# Sequential Changes to a Minibinder Against a BrnT Family Toxin

The target is a bacterial BrnT family toxin.

Target sequence: MPSFEFDANKSALNKEKHGLDFEESKELWKGPVFEFPVREKMREMRYVALGKIDGNPYTGIVSYRGATIRIISVRPSNQREIEQYAVSIKKTESRISKA

Starting binder, 84 residues: QGFSFIEYIEDDEDLEEYIKYLAKKYAKAMGLSEKEFIKLARKYMKKFDEKEKEELSEAIDKYGEKDKKKFAKEFRKLLERAKQ

Predicted complex (target, then binder):
Amino acid sequence: MPSFEFDANKSALNKEKHGLDFEESKELWKGPVFEFPVREKMREMRYVALGKIDGNPYTGIVSYRGATIRIISVRPSNQREIEQYAVSIKKTESRISKA
Amino acid sequence: QGFSFIEYIEDDEDLEEYIKYLAKKYAKAMGLSEKEFIKLARKYMKKFDEKEKEELSEAIDKYGEKDKKKFAKEFRKLLERAKQ
């Protein structure tokens, strides 16, 4: 498991808004996760992390502090995120099946 | 195509930072000063729903680096829709 950090108030707001806090959100990193940079470069680089929690598609917004993952937001995936996850997992499964 | 910042804004500070970024890059193409652009964007971008955010993301992807005048035209359309 990676090391994580987050703002406790934002974690509580995430639970109110999306049904899970950032402790629960760590489950995203227990399975395959595909990360993509957010296109616009602001003060700090952010990444979209696509994965699953209990078989359901979830998307995290993170930044990095060295090897530590800073969780900014985690919510159910939208359609575009689901489609990108499917593309990414098919690539991984294709490589494995040929081995 | 990609993952645009507009779709992942978490609070007003994120939105403000993004508006300043857009102003630096696109205000001239809209015929505005940065200050005028920021004032306009503050008023209407907080009203963007998911569809307007998606359309902004697509406009950046298609035109953002390639044709700032076409981006400005699309952005103006989005602001006008959010006004109504």
């Amino acid at each position: 498991m990676p090391s994580f950090e987050f703002d406790a108030n934002k974690s509580a707001l995430n639970k109110e808004k999306h049904g899970l806090d950032f402790e629960e959100s760590k489950e995203l990193w227990k399975g395959p996760v595909f990360e993509f940079p957010v296109r616009e470069k602001m003060r700090e680089m952010r990444y979209v992390a696509l994965g699953k929690i209990d078989g359901n598609p979830y998307t995290g917004i993170v930044s990095y502090r060295g090897a530590t993952i800073r969780i900014i937001s985690v919510r159910p995936s939208n359609q575009r995120e689901i489609e990108q996850y499917a593309v990414s997992i098919k690539k991984t499964e294709s490589r494995i099946s040929k081995a | 195509q990609g993952f645009s910042f507009i779709e992942y804004i978490e609070d007003d500070e994120d939105l403000e930072e993004y508006i300043k970024y857009l102003a630096k890059k696109y205000a001239k193409a809209m015929g505005l000063s940065e200050k005028e652009f920021i004032k306009l964007a503050r008023k209407y971008m907080k009203k963007f729903d998911e569809k307007e955010k998606e359309e902004l993301s697509e406009a950046i992807d298609k035109y953002g680096e390639k044709d700032k005048k076409k981006f400005a035209k699309e952005f103006r359309k989005l602001l006008e829709r959010a006004k109504q």

Structures and outcomes here are both computed: the verdicts rest on predicted interface scores, not on measured affinities.

## S4H/D61E

Binder S4, in the N-terminal loop, hydrogen-bonded to target E40. D61, on helix 3, lay against target R39 and formed a salt bridge with it. S4H/D61E was predicted to render the binder far more potent at binding the target, and it became the running best. H4 kept the hydrogen bond and also covered R39 and E40, while E61 kept the salt bridge. The larger histidine side chain probably helped, though the two changes were not separated.

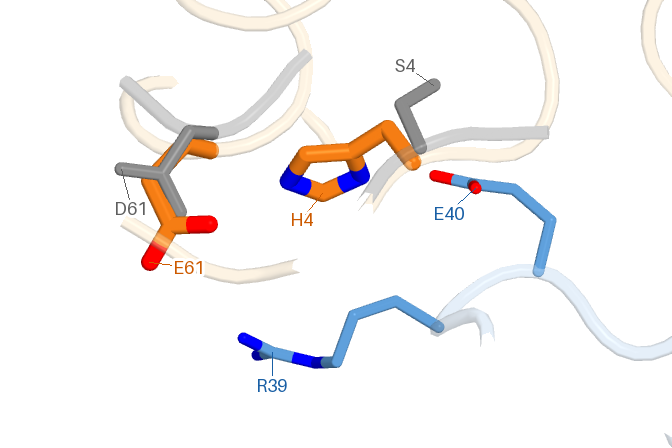
Close-up of S4H/D61E near target R39 and E40, with old side chains gray, new ones orange and target residues blue. The close-ups each come from a single predicted structure, whose polar contacts are dashed; some don't hold up in repeat predictions, and the text doesn't count them.

## D11S

Loop residue D11 formed a salt bridge with target K10. Our calculations indicated that D11S was neutral toward complex formation with the target, so the running best stayed as it was. S11 made no steady contact. The lost charge pair apparently contributed little in this background.

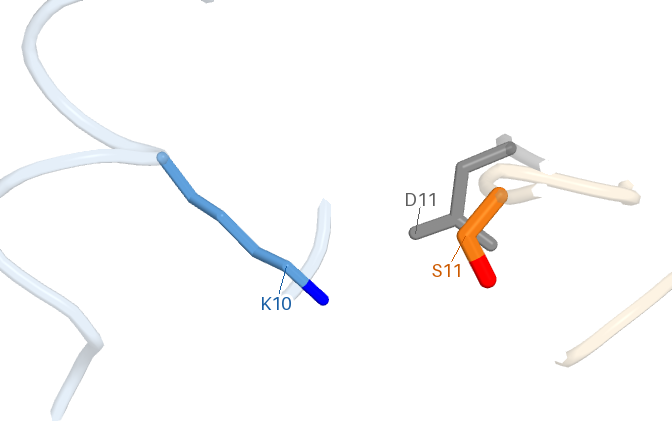
Close-up of D11S near target K10.

## H4F/F5V/E7D/Y21F

H4 contacted target R39 and E40, and F5 covered target V38, E40, M42 and R46. E7 formed a salt bridge with target R80, and Y21 on helix 1 lay against E40 and M42. The combination probably impaired binding, by prediction, and was not carried forward. F4 lost the hydrogen bond to E40, V5 no longer reached R46, and D7 only grazed target R75; F21 kept its neighbors. Less hydrophobic surface at position 5 is one plausible cause, but four changes came together.

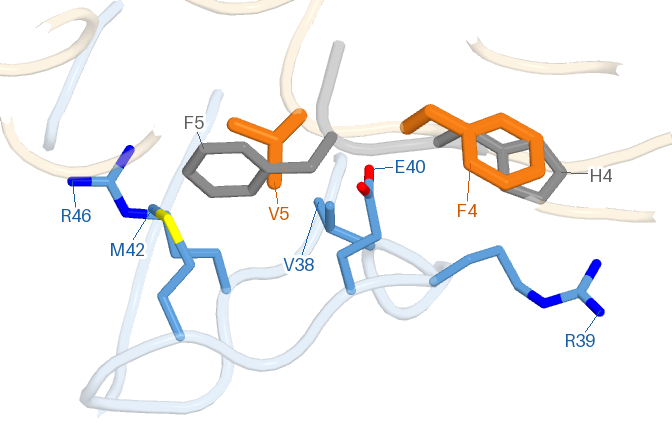
Close-up of H4F and F5V near target V38, R39, E40, M42 and R46.

## F3I/H4E

F3 sat against target F36, V48, R80 and Q84, with a backbone-to-backbone hydrogen bond to R39. H4 contacted R39 and E40. The F3I/H4E variant looked, in the predictions, like a far worse binder than the running best, which was retained. The model gave no trustworthy placement for the variant, so its contacts cannot be read. Losing the aromatic ring, and placing an acid near target E40, may both have hurt.

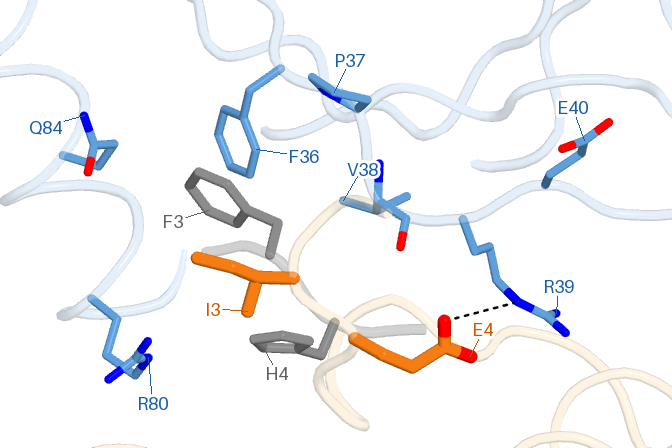
Close-up of F3I/H4E near target F36, P37, V38, R39, E40, R80 and Q84.

## Y21E/K28G/I60Y/E61D

Y21 lay against target E40 and M42, and E61 paired with target R39. I60, also on helix 3, only brushed E40, and K28 on helix 1 had no steady contact. This combination was predicted to render the binder far less potent at binding the target; the running best was unchanged. E21 kept M42 but not E40, D61 lost its salt bridge, and Y60 made no steady contact. Like charges at E21 and target E40 may have contributed, but the effects cannot be divided among the changes.

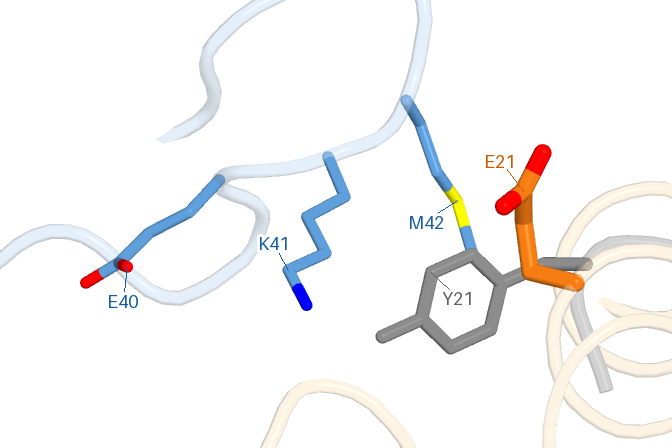
Close-up of Y21E near target E40, K41 and M42.

## Y21F

Y21 was tested alone, starting from its contacts with target E40 and M42. Our calculations indicated that Y21F was neutral toward complex formation with the target, and the running best stood. F21 kept both contacts, which suggests that the aromatic ring matters more here than the tyrosine hydroxyl.

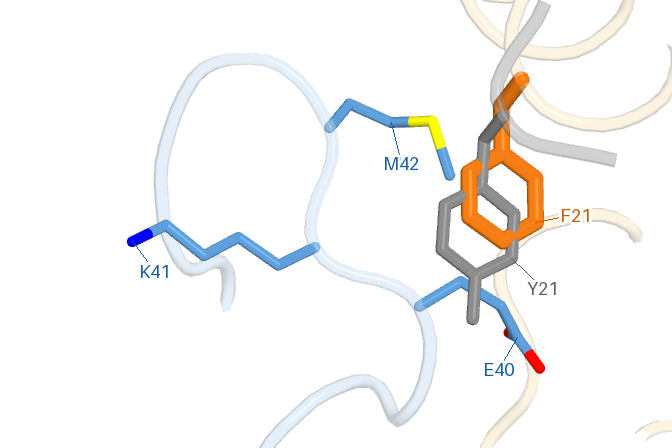
Close-up of Y21F near target E40, K41 and M42.

## F3Y/E7G

F3 occupied the surface formed by target F36, V48, R80 and Q84, while E7 formed a salt bridge with R80. F3Y/E7G probably impaired binding, by prediction, and was set aside. Y3 kept its backbone hydrogen bond to R39 but lost contact with Q84, and G7 merely skimmed target R75. Glycine cannot replace the acid's charge, a likely part of the loss, though F3Y may share in it.

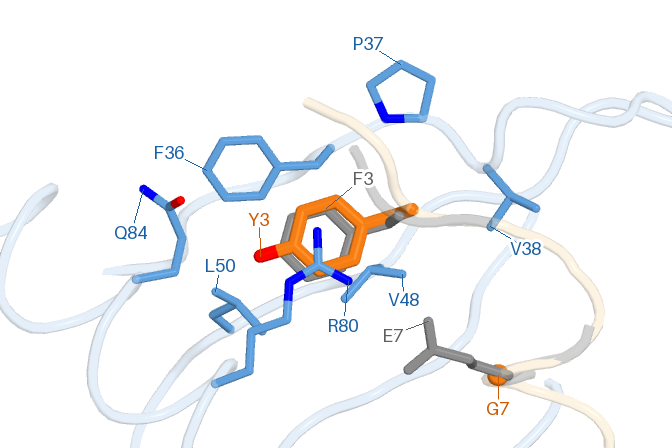
Close-up of F3Y/E7G near target F36, P37, V38, V48, L50, R80 and Q84.

## H4S/E54K

H4 contacted target R39 and E40 and hydrogen-bonded to E40; E54, on helix 3, had no steady contact. The H4S/E54K variant looked, in the predictions, like a far worse binder than the running best, which remained in place. S4 kept only the hydrogen bond to E40. That fits a useful role for the histidine's bulk, but E54K came with it and could account for some of the loss.

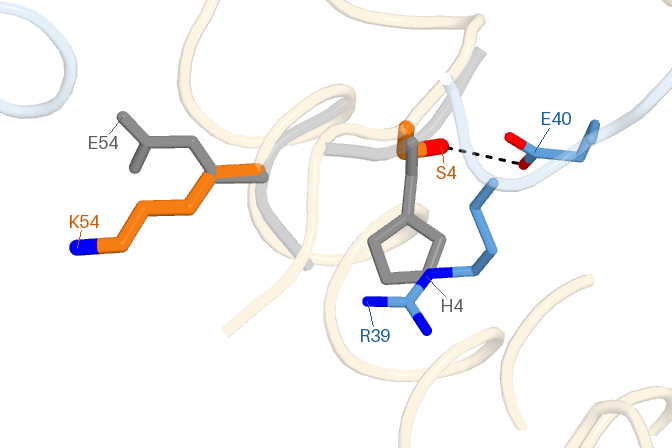
Close-up of H4S/E54K near target R39 and E40.

## G2Y/E10S/E52H/I60Y

G2 made a backbone hydrogen bond to target R80. E10 contacted target S73 and hydrogen-bonded to it, I60 brushed E40, and E52 on helix 3 had no steady contact. The combination was predicted to render the binder more potent at binding the target, and it became the running best. Y2 now lay against R39, Y60 covered R39 and E40, and S10 made a backbone hydrogen bond to target K17. Added aromatic surface beside R39 is the likeliest reason, though no single change can be credited.

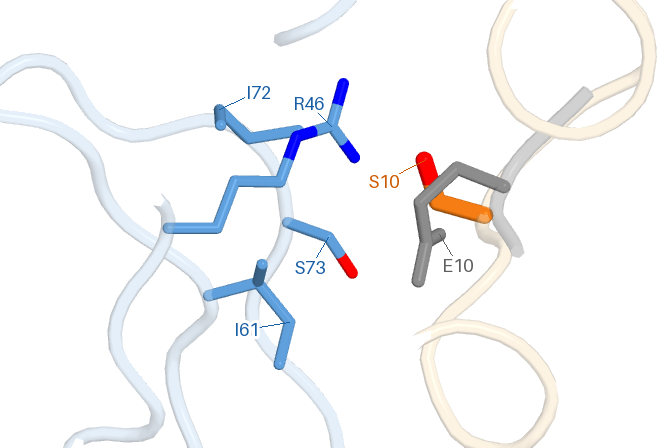
Close-up of E10S near target R46, I61, I72 and S73.

## D14I/E61W

D14, on helix 1, formed a salt bridge with target R46; E61 lay against target R39 and paired with it. Our calculations indicated that D14I/E61W strongly disfavored complex formation with the target, and the running best was kept. No reliable pose emerged. Both changes removed an acid facing an arginine, which probably cost favorable charge pairing.

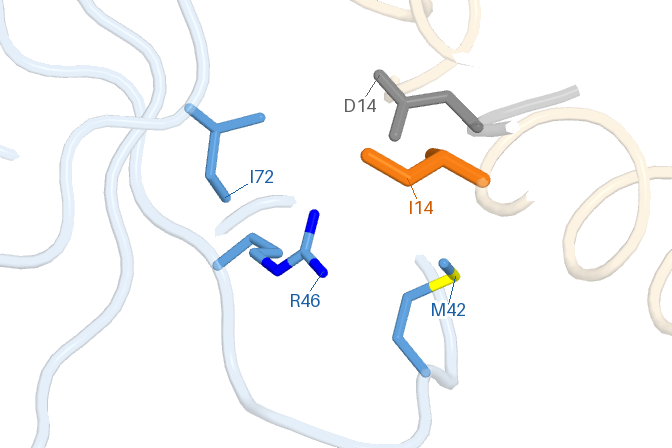
Close-up of D14I near target M42, R46 and I72.

## K47R/L78I

Neither K47, on helix 2, nor L78, on helix 4, had a steady target contact. K47R/L78I probably impaired binding, by prediction, so it was not adopted. R47 and I78 also stayed clear of the target. Elsewhere, Y2 gained a backbone hydrogen bond to target R80 and Y18 gained contact with M42, so the contacts do not explain the decline.

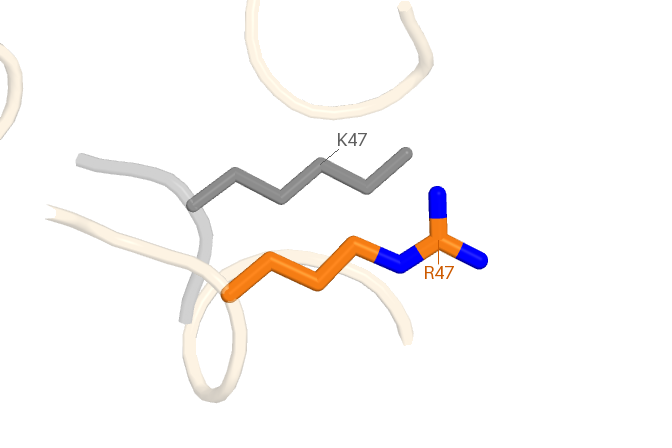
Close-up of K47R, with no target residue close enough to be drawn.

## Y21W/K68P

Y21 still lay against target E40 and M42, while K68 on helix 4 had no steady contact. The Y21W/K68P variant looked, in the predictions, like neither a better nor a worse binder than the running best, which stayed in force. W21 kept both neighbors and added a side-chain hydrogen bond to the backbone of target K41, while Y18 exchanged contact with E40 for contact with M42. The retained aromatic surface is consistent with this result.

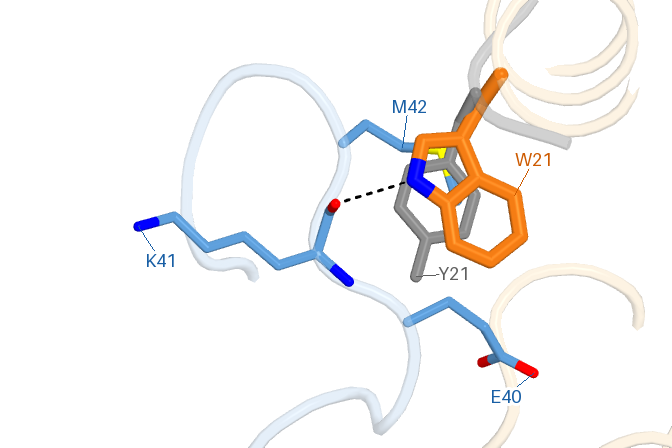
Close-up of Y21W, from the design with K68P, near target E40, K41 and M42.

## Y21W

The same tryptophan was then placed alone in the running best, again replacing a tyrosine in contact with target E40 and M42. Y21W was predicted to render the binder far less potent at binding the target, and the running best did not change. W21 still touched E40 and M42, without the hydrogen bond to K41, and Y18 lost contact with E40. These small differences do not explain so large a gap from the preceding design.

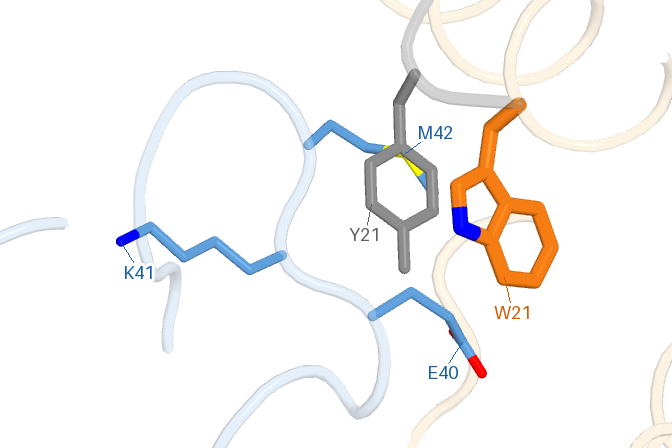
Close-up of Y21W alone near target E40, K41 and M42.

## Q1W

Q1, at the start of the loop, used its side chain to hydrogen-bond to the backbone of target R80. Our calculations indicated that Q1W strongly disfavored complex formation with the target; the running best held. W1 lay against R80 without that hydrogen bond, and the salt bridge between E17 and target R46 was also lost. Giving up a polar side chain for a bulky, mostly hydrophobic one probably suited this spot poorly.

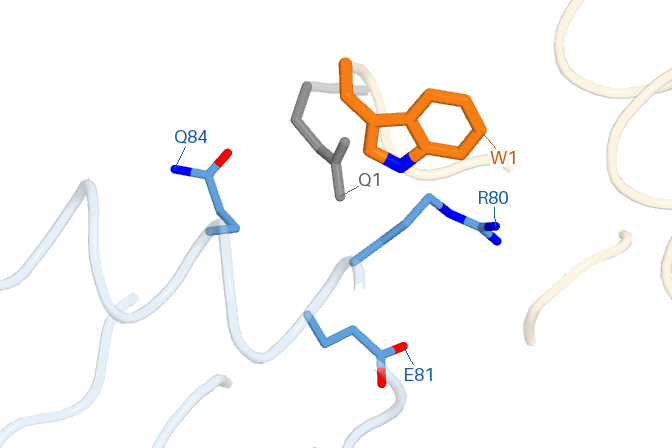
Close-up of Q1W near target R80, E81 and Q84.

## E13P

E13, on helix 1, formed a salt bridge with target K10. E13P probably impaired binding severely, by prediction, and was dropped. The variant had no dependable pose. Proline carries no charge to pair with the lysine, a likely contributor to the loss.

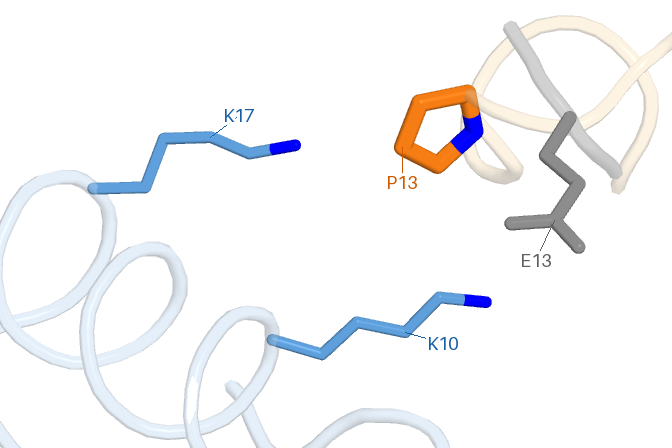
Close-up of E13P, laid onto the earlier design's pose, near target K10 and K17.

## D11N

D11 again formed a salt bridge with target K10. The D11N variant looked, in the predictions, like a worse binder than the running best, which was retained. N11 only grazed K10, L13 and K17, and E13 lost its own salt bridge with K10. Removing the negative charge may have mattered more here than with the earlier, neutral D11S, which was tried in a different background.

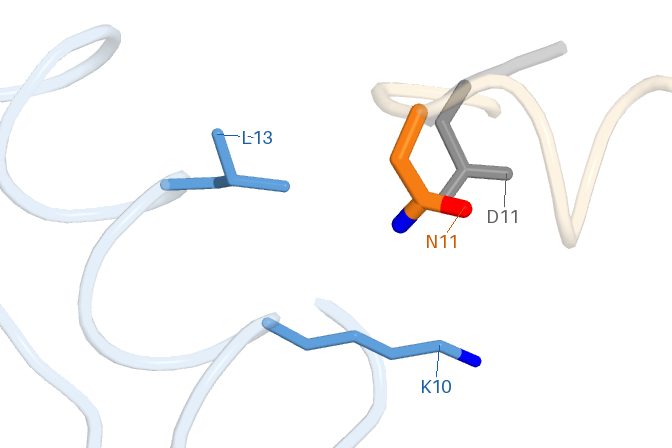
Close-up of D11N near target K10 and L13.

## E7D

In the running best, E7 no longer paired with target R80 and only skimmed R75. E7D was predicted to render the binder more potent at binding the target, and it became the running best. D7 lightly touched both R75 and R80, and Y2 gained a backbone hydrogen bond to R80. Keeping a negative charge beside two arginines is compatible with the gain, though the contact changes are small.

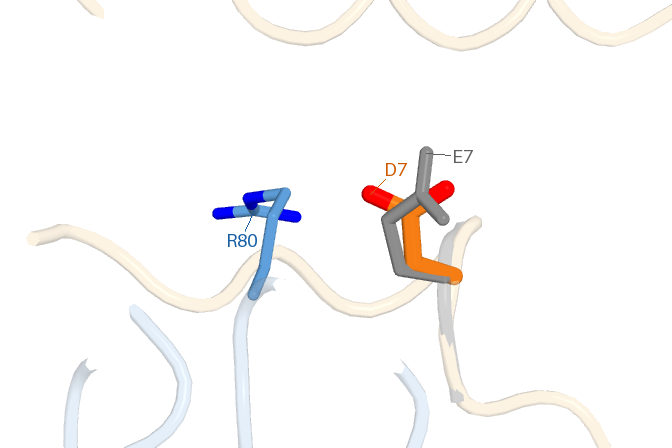
Close-up of E7D near target R80.

## Q1L

Q1 now hydrogen-bonded to both the backbone and the side chain of target R80, and lay against R80 and Q84. Our calculations indicated that Q1L disfavored complex formation with the target, and it was not carried forward. L1 stayed against both residues but lost the hydrogen bonds, as a nonpolar side chain must. As with Q1W, that loss of polarity is the probable cause.

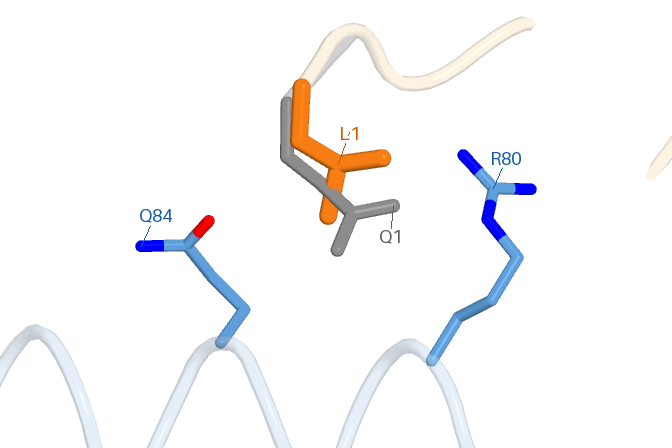
Close-up of Q1L near target R80 and Q84.

## F3D/S10V/Y21S/Y60M

F3 lay against target F36, V48 and Q84, Y21 against E40 and M42, and Y60 against R39 and E40; S10 grazed K17, I72 and S73. The combination probably impaired binding severely, by prediction, leaving the running best unchanged. The pose shifted, and D3, S21 and M60 had no steady contact, although V10 lay against I61, I72 and S73. Losing three aromatic side chains at once probably outweighed V10's added contacts.

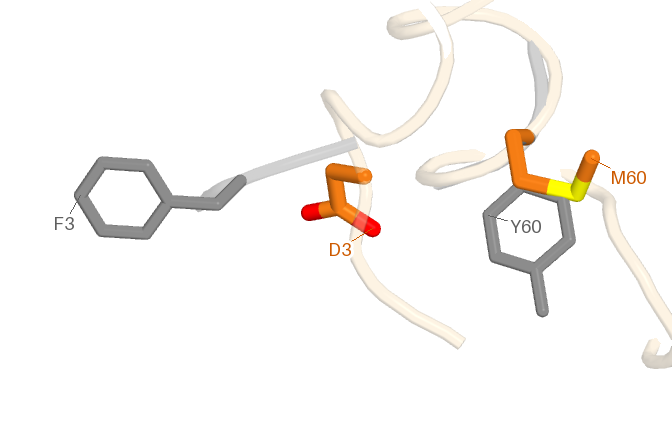
Close-up of F3D and Y60M, with the old binder laid onto the new pose and no target residue close enough to be drawn.

## Final design

The overall best was the E7D design, which also carried G2Y, S4H, E10S, E52H, I60Y and D61E. It was predicted to be a far better binder than the starting design, with a confidently modelled interface.

Final binder sequence: QYFHFIDYISDDEDLEEYIKYLAKKYAKAMGLSEKEFIKLARKYMKKFDEKHKEELSEAYEKYGEKDKKKFAKEFRKLLERAKQ

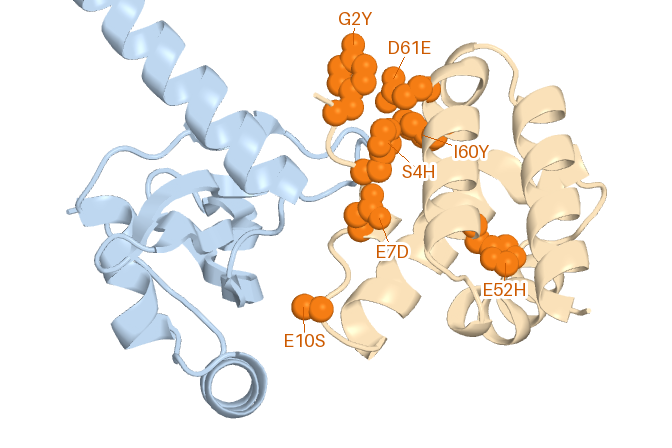
The whole final complex, with the target pale blue, the binder pale orange and side chains that differ from the start shown as orange spheres.

## What this target wants from a binder

The predictions favor an aromatic N-terminal loop supported by acids on helices 1 and 3. F3 belongs against target F36, V48 and Q84; every design that replaced it scored worse, though always alongside other changes. F5 covers V38, E40, M42 and R46, and its one replacement, by valine, came in a losing combination. Y2, H4 and Y60 surround R39 and E40, where aromatic side chains appear useful.

The target's basic residues favor acids: D11 and E13 near K10, D14 and E17 near R46, E61 near R39, and D7 near R75 and R80. The evidence is firmest at E13, tested alone, and mixed at D11, where serine was neutral but asparagine was worse. Position 1 favors polar glutamine over leucine or tryptophan. Position 21 favors a tyrosine or phenylalanine ring, while tryptophan gave conflicting results.

The predictions advise against stripping aromatic residues from the loop, neutralizing acids that face lysine or arginine, and adding acids beside E40. They also counsel caution away from the interface, since K47R/L78I lost ground without touching the target.